Substitutions in a minibinder directed at a clostridial DNA-binding protein

A methionine at the end of a helix, flanked by an arginine and a glycine, was the most distinctive residue of the site. The target was a bacterial DNA-binding protein from Clostridia, possibly a single domain of it, and the binder was a helical protein of 92 residues.

Target sequence: MLTKEIINETAKRMGCYRKDARELLLQHFVSVLTEAAVRGEKVHLAGLGTFYPARSRKPRKDGIRQTVLKFKAAKPLLRRINPNDGGELK

Starting binder sequence: SKLKKIVKKLIRQLEKLNKKVGEKVEKVKDKEIKKSGRRVLKIVARIIRYQQKKVSSSDSKKELIDMIFGLRIALWILQAFYQFLKKNDKNQ

Backbone model:
Amino acid sequence: MLTKEIINETAKRMGCYRKDARELLLQHFVSVLTEAAVRGEKVHLAGLGTFYPARSRKPRKDGIRQTVLKFKAAKPLLRRINPNDGGELK
Amino acid sequence: SKLKKIVKKLIRQLEKLNKKVGEKVEKVKDKEIKKSGRRVLKIVARIIRYQQKKVSSSDSKKELIDMIFGLRIALWILQAFYQFLKKNDKNQ
Repeated sequence: MLTKEIINETAKRMGCYRKDARELLLQHFVSVLTEAAVRGEKVHLAGLGTFYPARSRKPRKDGIRQTVLKFKAAKPLLRRINPNDGGELK
Repeated sequence: SKLKKIVKKLIRQLEKLNKKVGEKVEKVKDKEIKKSGRRVLKIVARIIRYQQKKVSSSDSKKELIDMIFGLRIALWILQAFYQFLKKNDKNQ
């Protein structure tokens, strides 16, 4: 799903113009997430999960381990993604 | 209906949060952040009015479910912005 499609669906469900949904999502929401990440802060979104900074496992060519942004899905979301954990197709 | 009650509850939550965010926005010293906050409040206020009107006339389960997801997304965005404003306030 591309950014344009996300904006269109969000606008439909919120009941707003596409330009307003684009502004909320890109100018006010994404920037807040990215600024929090730059500050080393976690961002928890109820029902979705947590974005958090972490050190990369492998250092870069300069020997320095980068800070990367990771995401941990909330358990309720994981249960929806995996509605039958016993449905292991093994 | 049960779905209408959930929609109305989410609208009330969004209204309360928008009021709290509005109080913070008016105390912001940074002109660009205050301008952004006022735009967010305006868009959210329009969403609230739309949802209030639509919930009163809606008989569709699918439509009500879509409204619930839309309100949840609006709450996430406004919650994140509120956290940002609180952090900015401590750093002023």

All structures and changes in binding reported here were predicted, and none was measured. The binder initially met the target through its second helix (including positions 39–51) and its third (including 76–87). Each design was compared with the parent sequence, the best obtained up to that point, and its mutations were discarded unless stated otherwise.

1. The predicted annotation for p.Ile43Val, p.Arg46Thr and p.Ile77Glu was strongly affinity-reducing. No reliable complex was modelled. Binder Ile43 had lain against target Asp20, Glu23 and Leu24, Arg46 had paired with target Asp20, and Ile77 had rested on target Leu24, Leu25 and Phe29. Burying a carboxylate in that hydrophobic patch was probably costly, although the other mutations may have contributed.

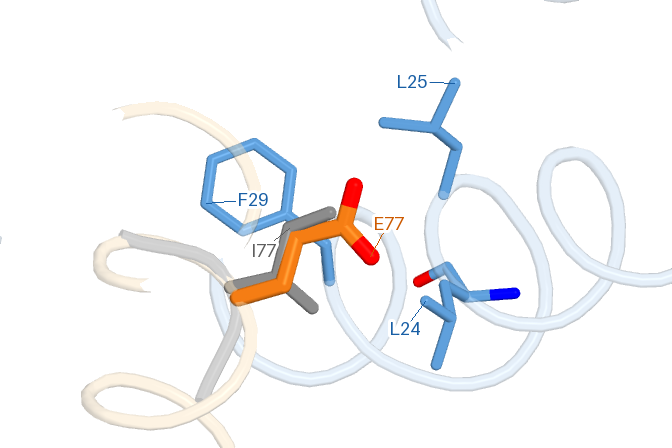
Binder p.Ile77Glu beside target Leu24, Leu25 and Phe29, with the old side chain gray, the new one orange and target residues blue. Dashes in these pictures mark polar contacts in a single prediction; the description keeps to bonds found in a majority of the models.

2. Judged against the parent sequence, the design carrying p.Gly70Trp and p.Ala80Tyr had a far looser predicted hold. Its placement was uncertain. Binder Gly70 had grazed target Arg13 and Met14, while Ala80 had sat against target Phe29. Either small residue may have occupied a space too tight for an aromatic ring.

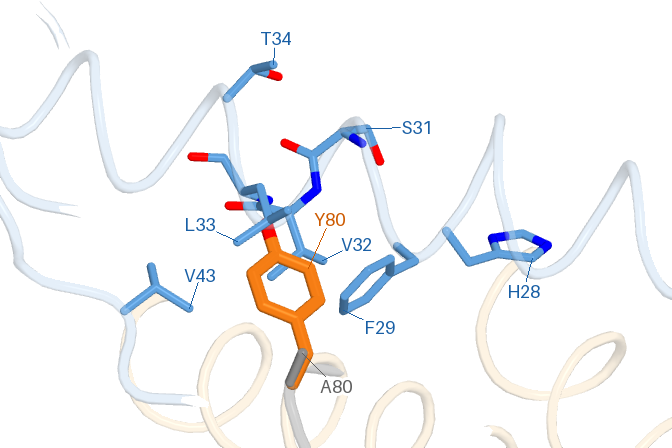
Binder p.Ala80Tyr, laid onto the parent sequence's pose, near target His28, Phe29, Val32 and Leu33.

3. With p.Ile47Val and p.Asp66Asn installed, the design was predicted to be a roughly equivalent binder. On the second helix, valine preserved the isoleucine's contacts with target Met14 and Cys16. On the third, asparagine remained as marginal to target Arg13 as aspartate had been. Neither the lost carbon nor the lost charge appeared essential.

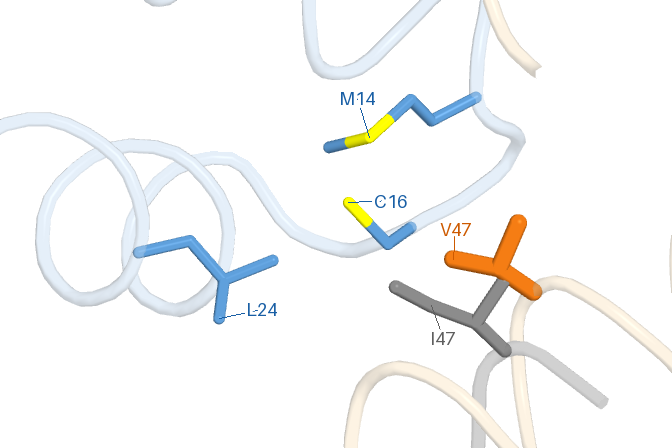
Binder p.Ile47Val with target Met14, Cys16 and Leu24.

4. The pair p.Gln51Asp and p.Gln83Glu was annotated as affinity-reducing in the prediction. Binder Gln51 had hydrogen-bonded to the backbone of target Arg13 and Met14, whereas the shorter aspartate, which cannot ordinarily donate such bonds, only skimmed Met14 and Gly15. Position 83 also lost its faint contact with target His44.

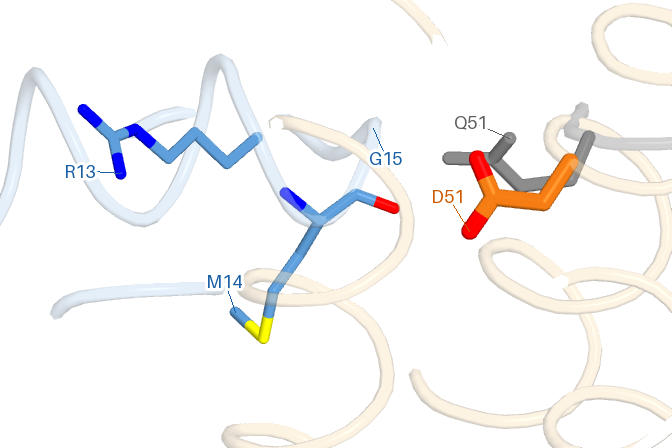
Binder p.Gln51Asp with target Arg13, Met14 and Gly15.

5. The modelled hold of the p.Asp66Glu and p.Gly70Gln design was much looser than that of the parent sequence. No dependable binding arrangement emerged. Both original residues had lightly touched target Arg13, and Gly70 also Met14. As in design 2, a side chain at position 70 may have obstructed the approach of the third helix.

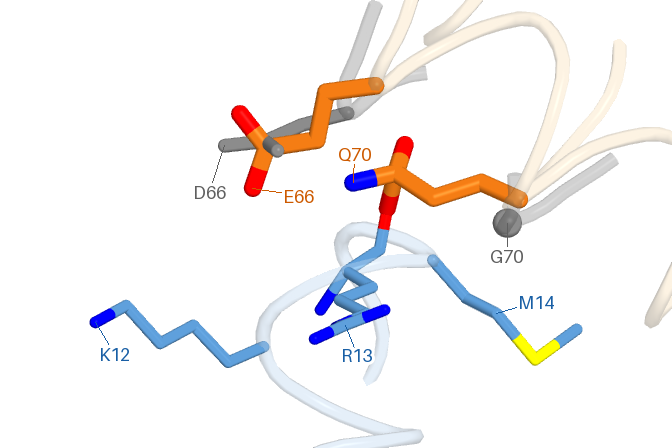
Binder p.Gly70Gln and p.Asp66Glu with target Lys12, Arg13 and Met14.

6. Introducing p.Gln51Ala and p.Gln83Glu gave an inferior predicted binder. Neither position retained a stable target contact, although binder Trp76 gained one with target Ala46. Alanine, like aspartate, forfeited the backbone hydrogen bonds of Gln51. Since both designs also carried Glu83, the loss could not be assigned to position 51 alone.

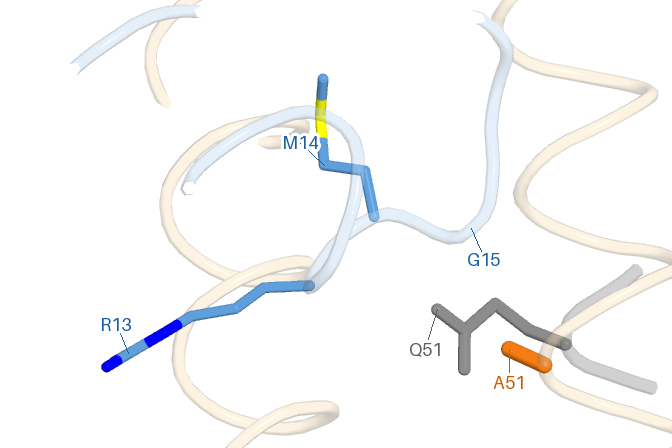
Binder p.Gln51Ala with target Arg13, Met14 and Gly15.

7. The computed annotation for p.Arg39Glu, p.Asp66Asn and p.Phe69Leu was affinity-reducing. The salt bridge from binder Arg39 to target Glu23 gave way to two neighbouring negative charges, the likeliest cause. Asn66, tolerated in design 3, stayed peripheral. Closer contact of Leu69 with target Arg13 and a new hydrogen bond from binder Ser36 to target His28 evidently did not compensate.

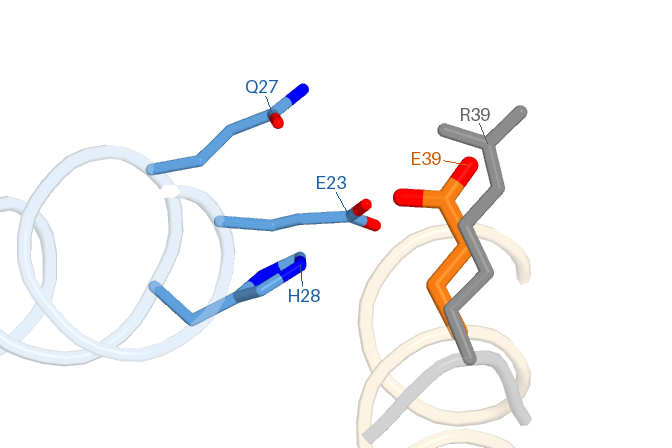
Binder p.Arg39Glu with target Glu23, Gln27 and His28.

8. Relative to the parent sequence, p.Ile43Leu with p.Phe84Tyr gave a firmer predicted hold. Binder Leu43 still met target Asp20, Glu23 and Leu24, and Tyr84 still covered target Val32. Leucine may have fitted better, and generally favors helices, but the contacts did not explain the gain: the only additions brought like charges together, binder Asp66 with target Glu9 and binder Arg72 with target Arg80. This design became the parent sequence.

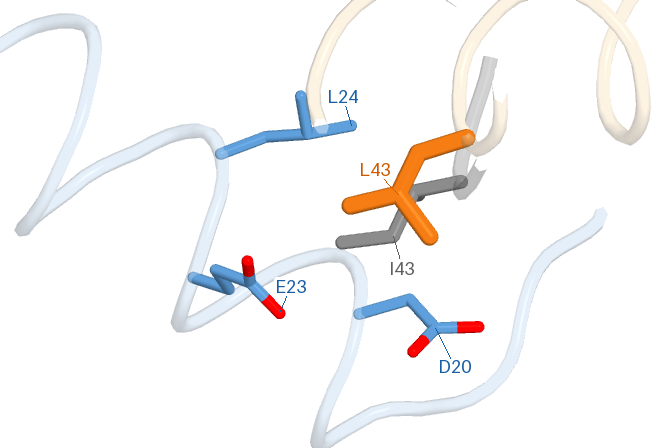
Binder p.Ile43Leu with target Asp20, Glu23 and Leu24.

9. With p.Asp66Glu, p.Gly70Phe and p.Ile77Thr in place, the binder was expected to be far inferior. It could not be positioned reliably. Binder Asp66 had by then formed a salt bridge with target Arg13, close to Gly70. Crowding at position 70 was again plausible, as was a poor match between polar Thr77 and target Leu24, Leu25 and Phe29.

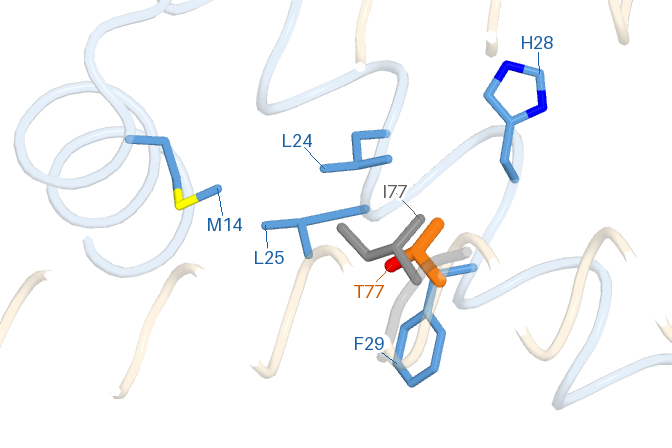
Binder p.Ile77Thr with target Leu24, Leu25 and Phe29.

10. Together, p.Leu43Val, p.Phe81Ala and p.Gln83Tyr were predicted to be affinity-reducing. Binder Val43 no longer reached target Glu23, and Ala81 lost the phenylalanine's light contact with target Val32. Tyr83 met Val32 and hydrogen-bonded to target Arg39 and Glu41, but binder Gln79 lost its bond to the backbone of target Ala46, and Lys87 its contact with Glu41. The third helix may have shifted, trading old contacts for new.

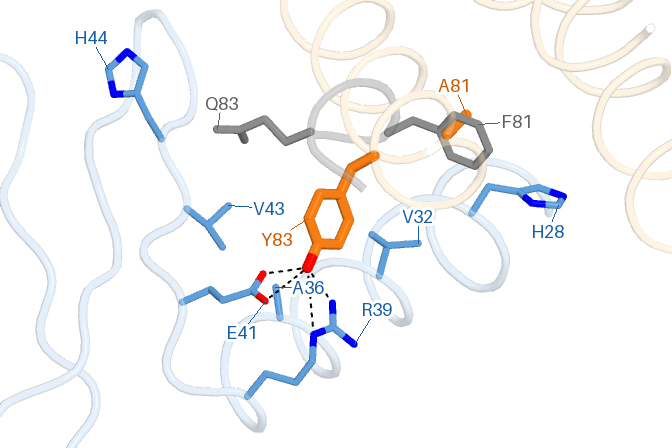
Binder p.Gln83Tyr and p.Phe81Ala with target His28, Val32, Arg39 and Glu41.

11. Against the parent sequence, the design bearing p.Val40Thr, p.Ala74Glu and p.Asn88Gly held the target more loosely in the model. Binder position 40 moved from target His28 to Leu24, Glu74 pressed against target Met14, and Gly88 lost a slight contact with target Arg39. Polar groups beside these hydrophobic side chains were probably unfavorable. Binder Gln51 also lost its bond to the target Arg13 backbone.

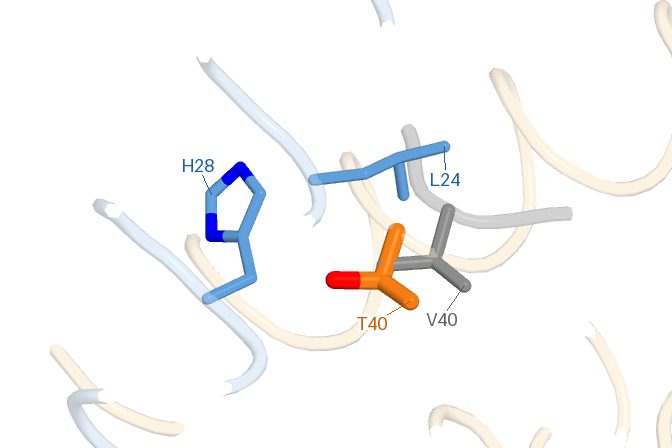
Binder p.Val40Thr with target Leu24 and His28.

12. Once p.Tyr50Phe and p.Gln79Arg were installed, an inferior binder was predicted. Binder Phe50 lay over target Gly15 as tyrosine had, but Arg79 lost the glutamine's hydrogen bond to the target Ala46 backbone and found no lasting partner. That loss, with a new approach of binder Lys87 to the like-charged target Arg39, offered the readiest explanation.

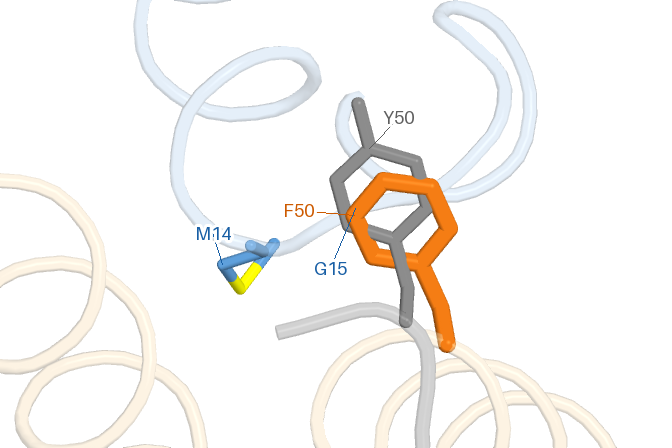
Binder p.Tyr50Phe with target Met14 and Gly15.

13. The predicted annotation for p.Phe69Tyr and p.Trp76Asn was affinity-reducing. Position 69 remained marginal to target Arg13. Binder Asn76 kept the hydrogen bond to the target Ala46 backbone but lost the tryptophan's contacts with Leu45 and Leu48, suggesting that the ring's hydrophobic surface mattered. Salt bridges from binder Arg39 to target Asp20 and binder Asp66 to target Arg13 also disappeared.

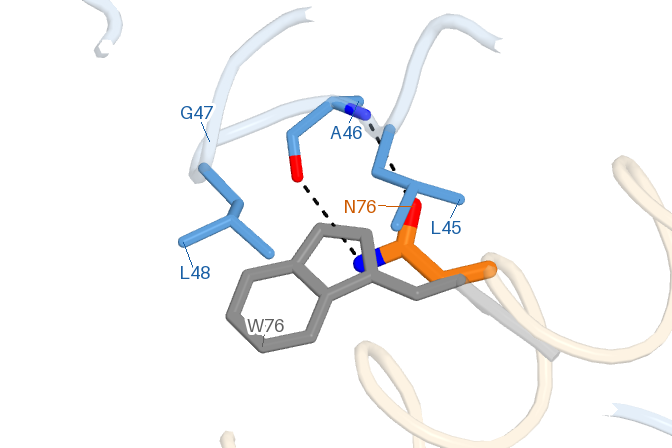
Binder p.Trp76Asn with target Leu45, Ala46 and Leu48.

14. Compared with the parent sequence, p.Arg39Lys with p.Gly70Lys left a far looser computed hold. The binding geometry was unresolved. Binder Arg39 had bridged target Asp20 and Glu23, and lysine preserved its charge. Lys70 was therefore the stronger suspect, adding bulk and positive charge beside target Arg13, although it was not tested alone.

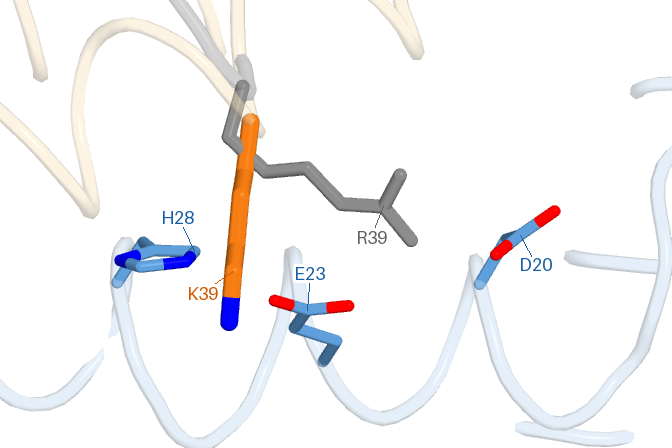
Binder p.Arg39Lys with target Asp20, Glu23 and His28.

15. With p.Val25Ala, p.Tyr50His and p.Phe69Ala installed, the design was predicted to be a superior binder. Position 25, on the binder's first helix, lay outside the interface, His50 still covered target Gly15, and Ala69 only brushed target Arg13. Binder Phe81 settled against target His28, while Asp66 lost both its salt bridge with Arg13 and its like-charge approach to target Glu9. These mixed changes offered no clear explanation. All three mutations entered the parent sequence.

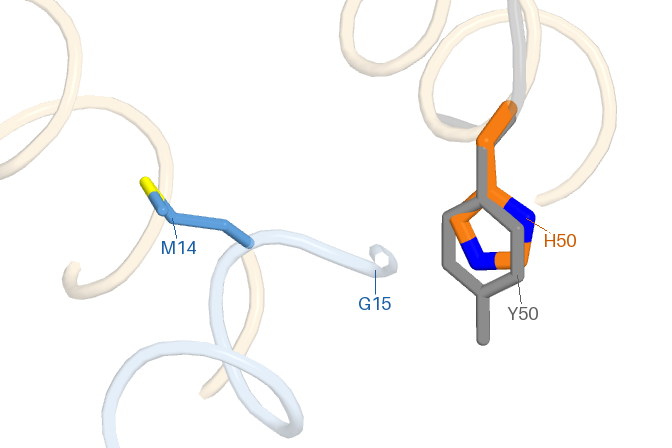
Binder p.Tyr50His with target Met14 and Gly15.

16. The pair p.Ala69Asp and p.Lys87Ser was annotated as affinity-enhancing in the prediction. Binder Asp69 formed a salt bridge with target Arg13, which alanine had scarcely reached, and Asp66 regained contact with that arginine. Ser87 hydrogen-bonded to target Glu41, where lysine had merely rested, and removed a positive charge near target Arg39. Either polar pairing could have helped, and both mutations were carried forward.

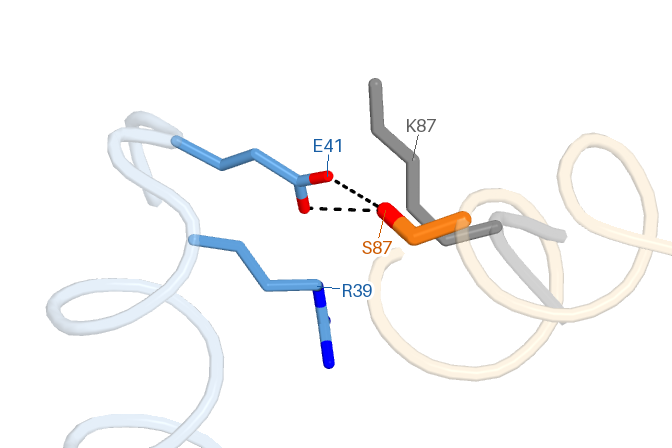
Binder p.Lys87Ser with target Arg39 and Glu41.

17. Judged against the parent sequence, the predicted hold with p.His50Tyr, p.Tyr84His and p.Asn88Arg was neither appreciably firmer nor looser. Binder positions 50 and 84 kept rings against target Gly15 and Val32, respectively, and appeared to tolerate the exchange. Arg88 lay against target Arg39, where added contact may have offset charge repulsion.

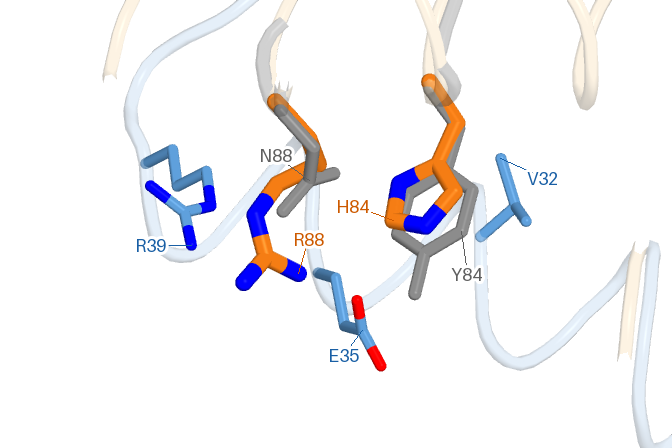
Binder p.Tyr84His and p.Asn88Arg with target Val32, Glu35 and Arg39.

18. Carrying p.Met67Ser and p.Ile73Val, the binder was expected to be about equivalent. Binder position 67 stayed at the fringe of target Arg13. Val73 exchanged the isoleucine's closer contact with target Thr10 for glancing ones with Thr10, Met14 and Leu25. Both positions apparently tolerated these smaller side chains.

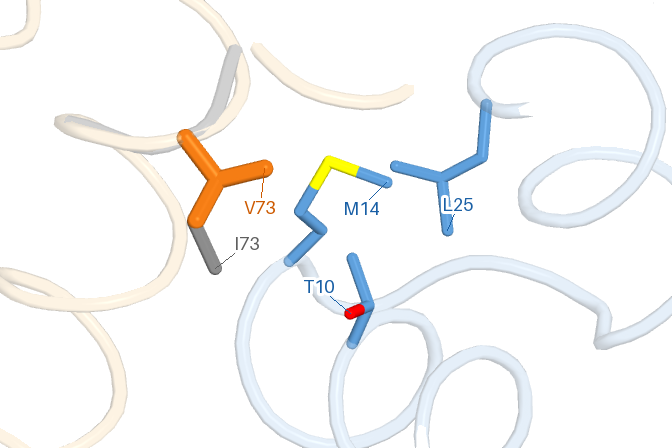
Binder p.Ile73Val with target Thr10, Met14 and Leu25.

19. The computed annotation for p.Arg39Tyr and p.Tyr84Leu was strongly affinity-reducing. Binder Tyr39 still lay against target Glu23 but could not form the arginine's salt bridge, while Leu84 retained contact with target Val32. The lost ion pair was consistent with design 7, though the larger decline here might also have reflected removal of the ring at position 84.

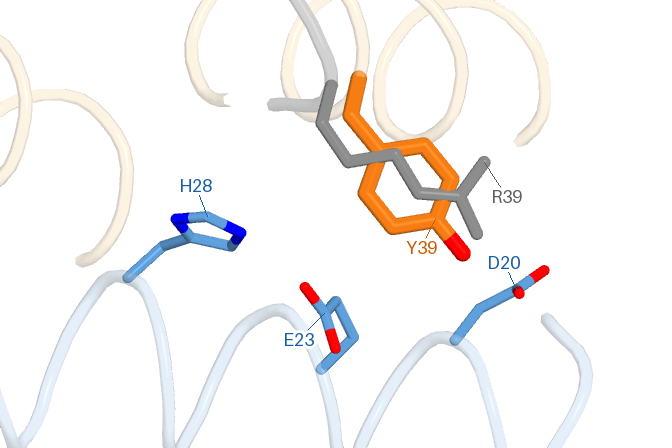
Binder p.Arg39Tyr with target Asp20, Glu23 and His28.

Design 16 was the best overall, with a confidently modelled interface and far better predicted binding than the starting sequence. It differed from that sequence by p.Val25Ala, p.Ile43Leu, p.Tyr50His, p.Phe69Asp, p.Phe84Tyr and p.Lys87Ser.

Final binder sequence: SKLKKIVKKLIRQLEKLNKKVGEKAEKVKDKEIKKSGRRVLKLVARIIRHQQKKVSSSDSKKELIDMIDGLRIALWILQAFYQYLKSNDKNQ

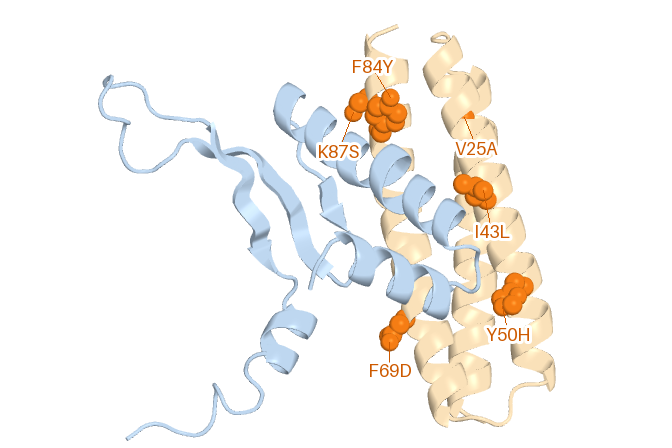
The final complex, with the target pale blue, the binder pale orange and side chains differing from the start shown as orange spheres.

Because mutations were always made in groups, the preferences at individual positions remained inferences. The predictions favored a hydrophobic centre: binder Leu43 and Ile77 against target Leu24, Ile77 and a small Ala80 against Phe29, isoleucine or valine at 47 against Met14 and Cys16, and Trp76 over Leu45 and Leu48. Rings suited binder position 50, over target Gly15, and position 84, over Val32.

Around this centre they favored complementary polar groups: binder Arg39 and Arg46 opposite target Glu23 and Asp20, Asp69 opposite Arg13, and Ser87 beside Glu41. Glutamine suited binder positions 51 and 79, where it bonded to the target backbone at Arg13–Met14 and Ala46. The predictions argued against polar residues at binder position 77, loss of the positive charge at 39 and, most consistently, replacement of Gly70, since no design with a side chain there yielded a reliable complex.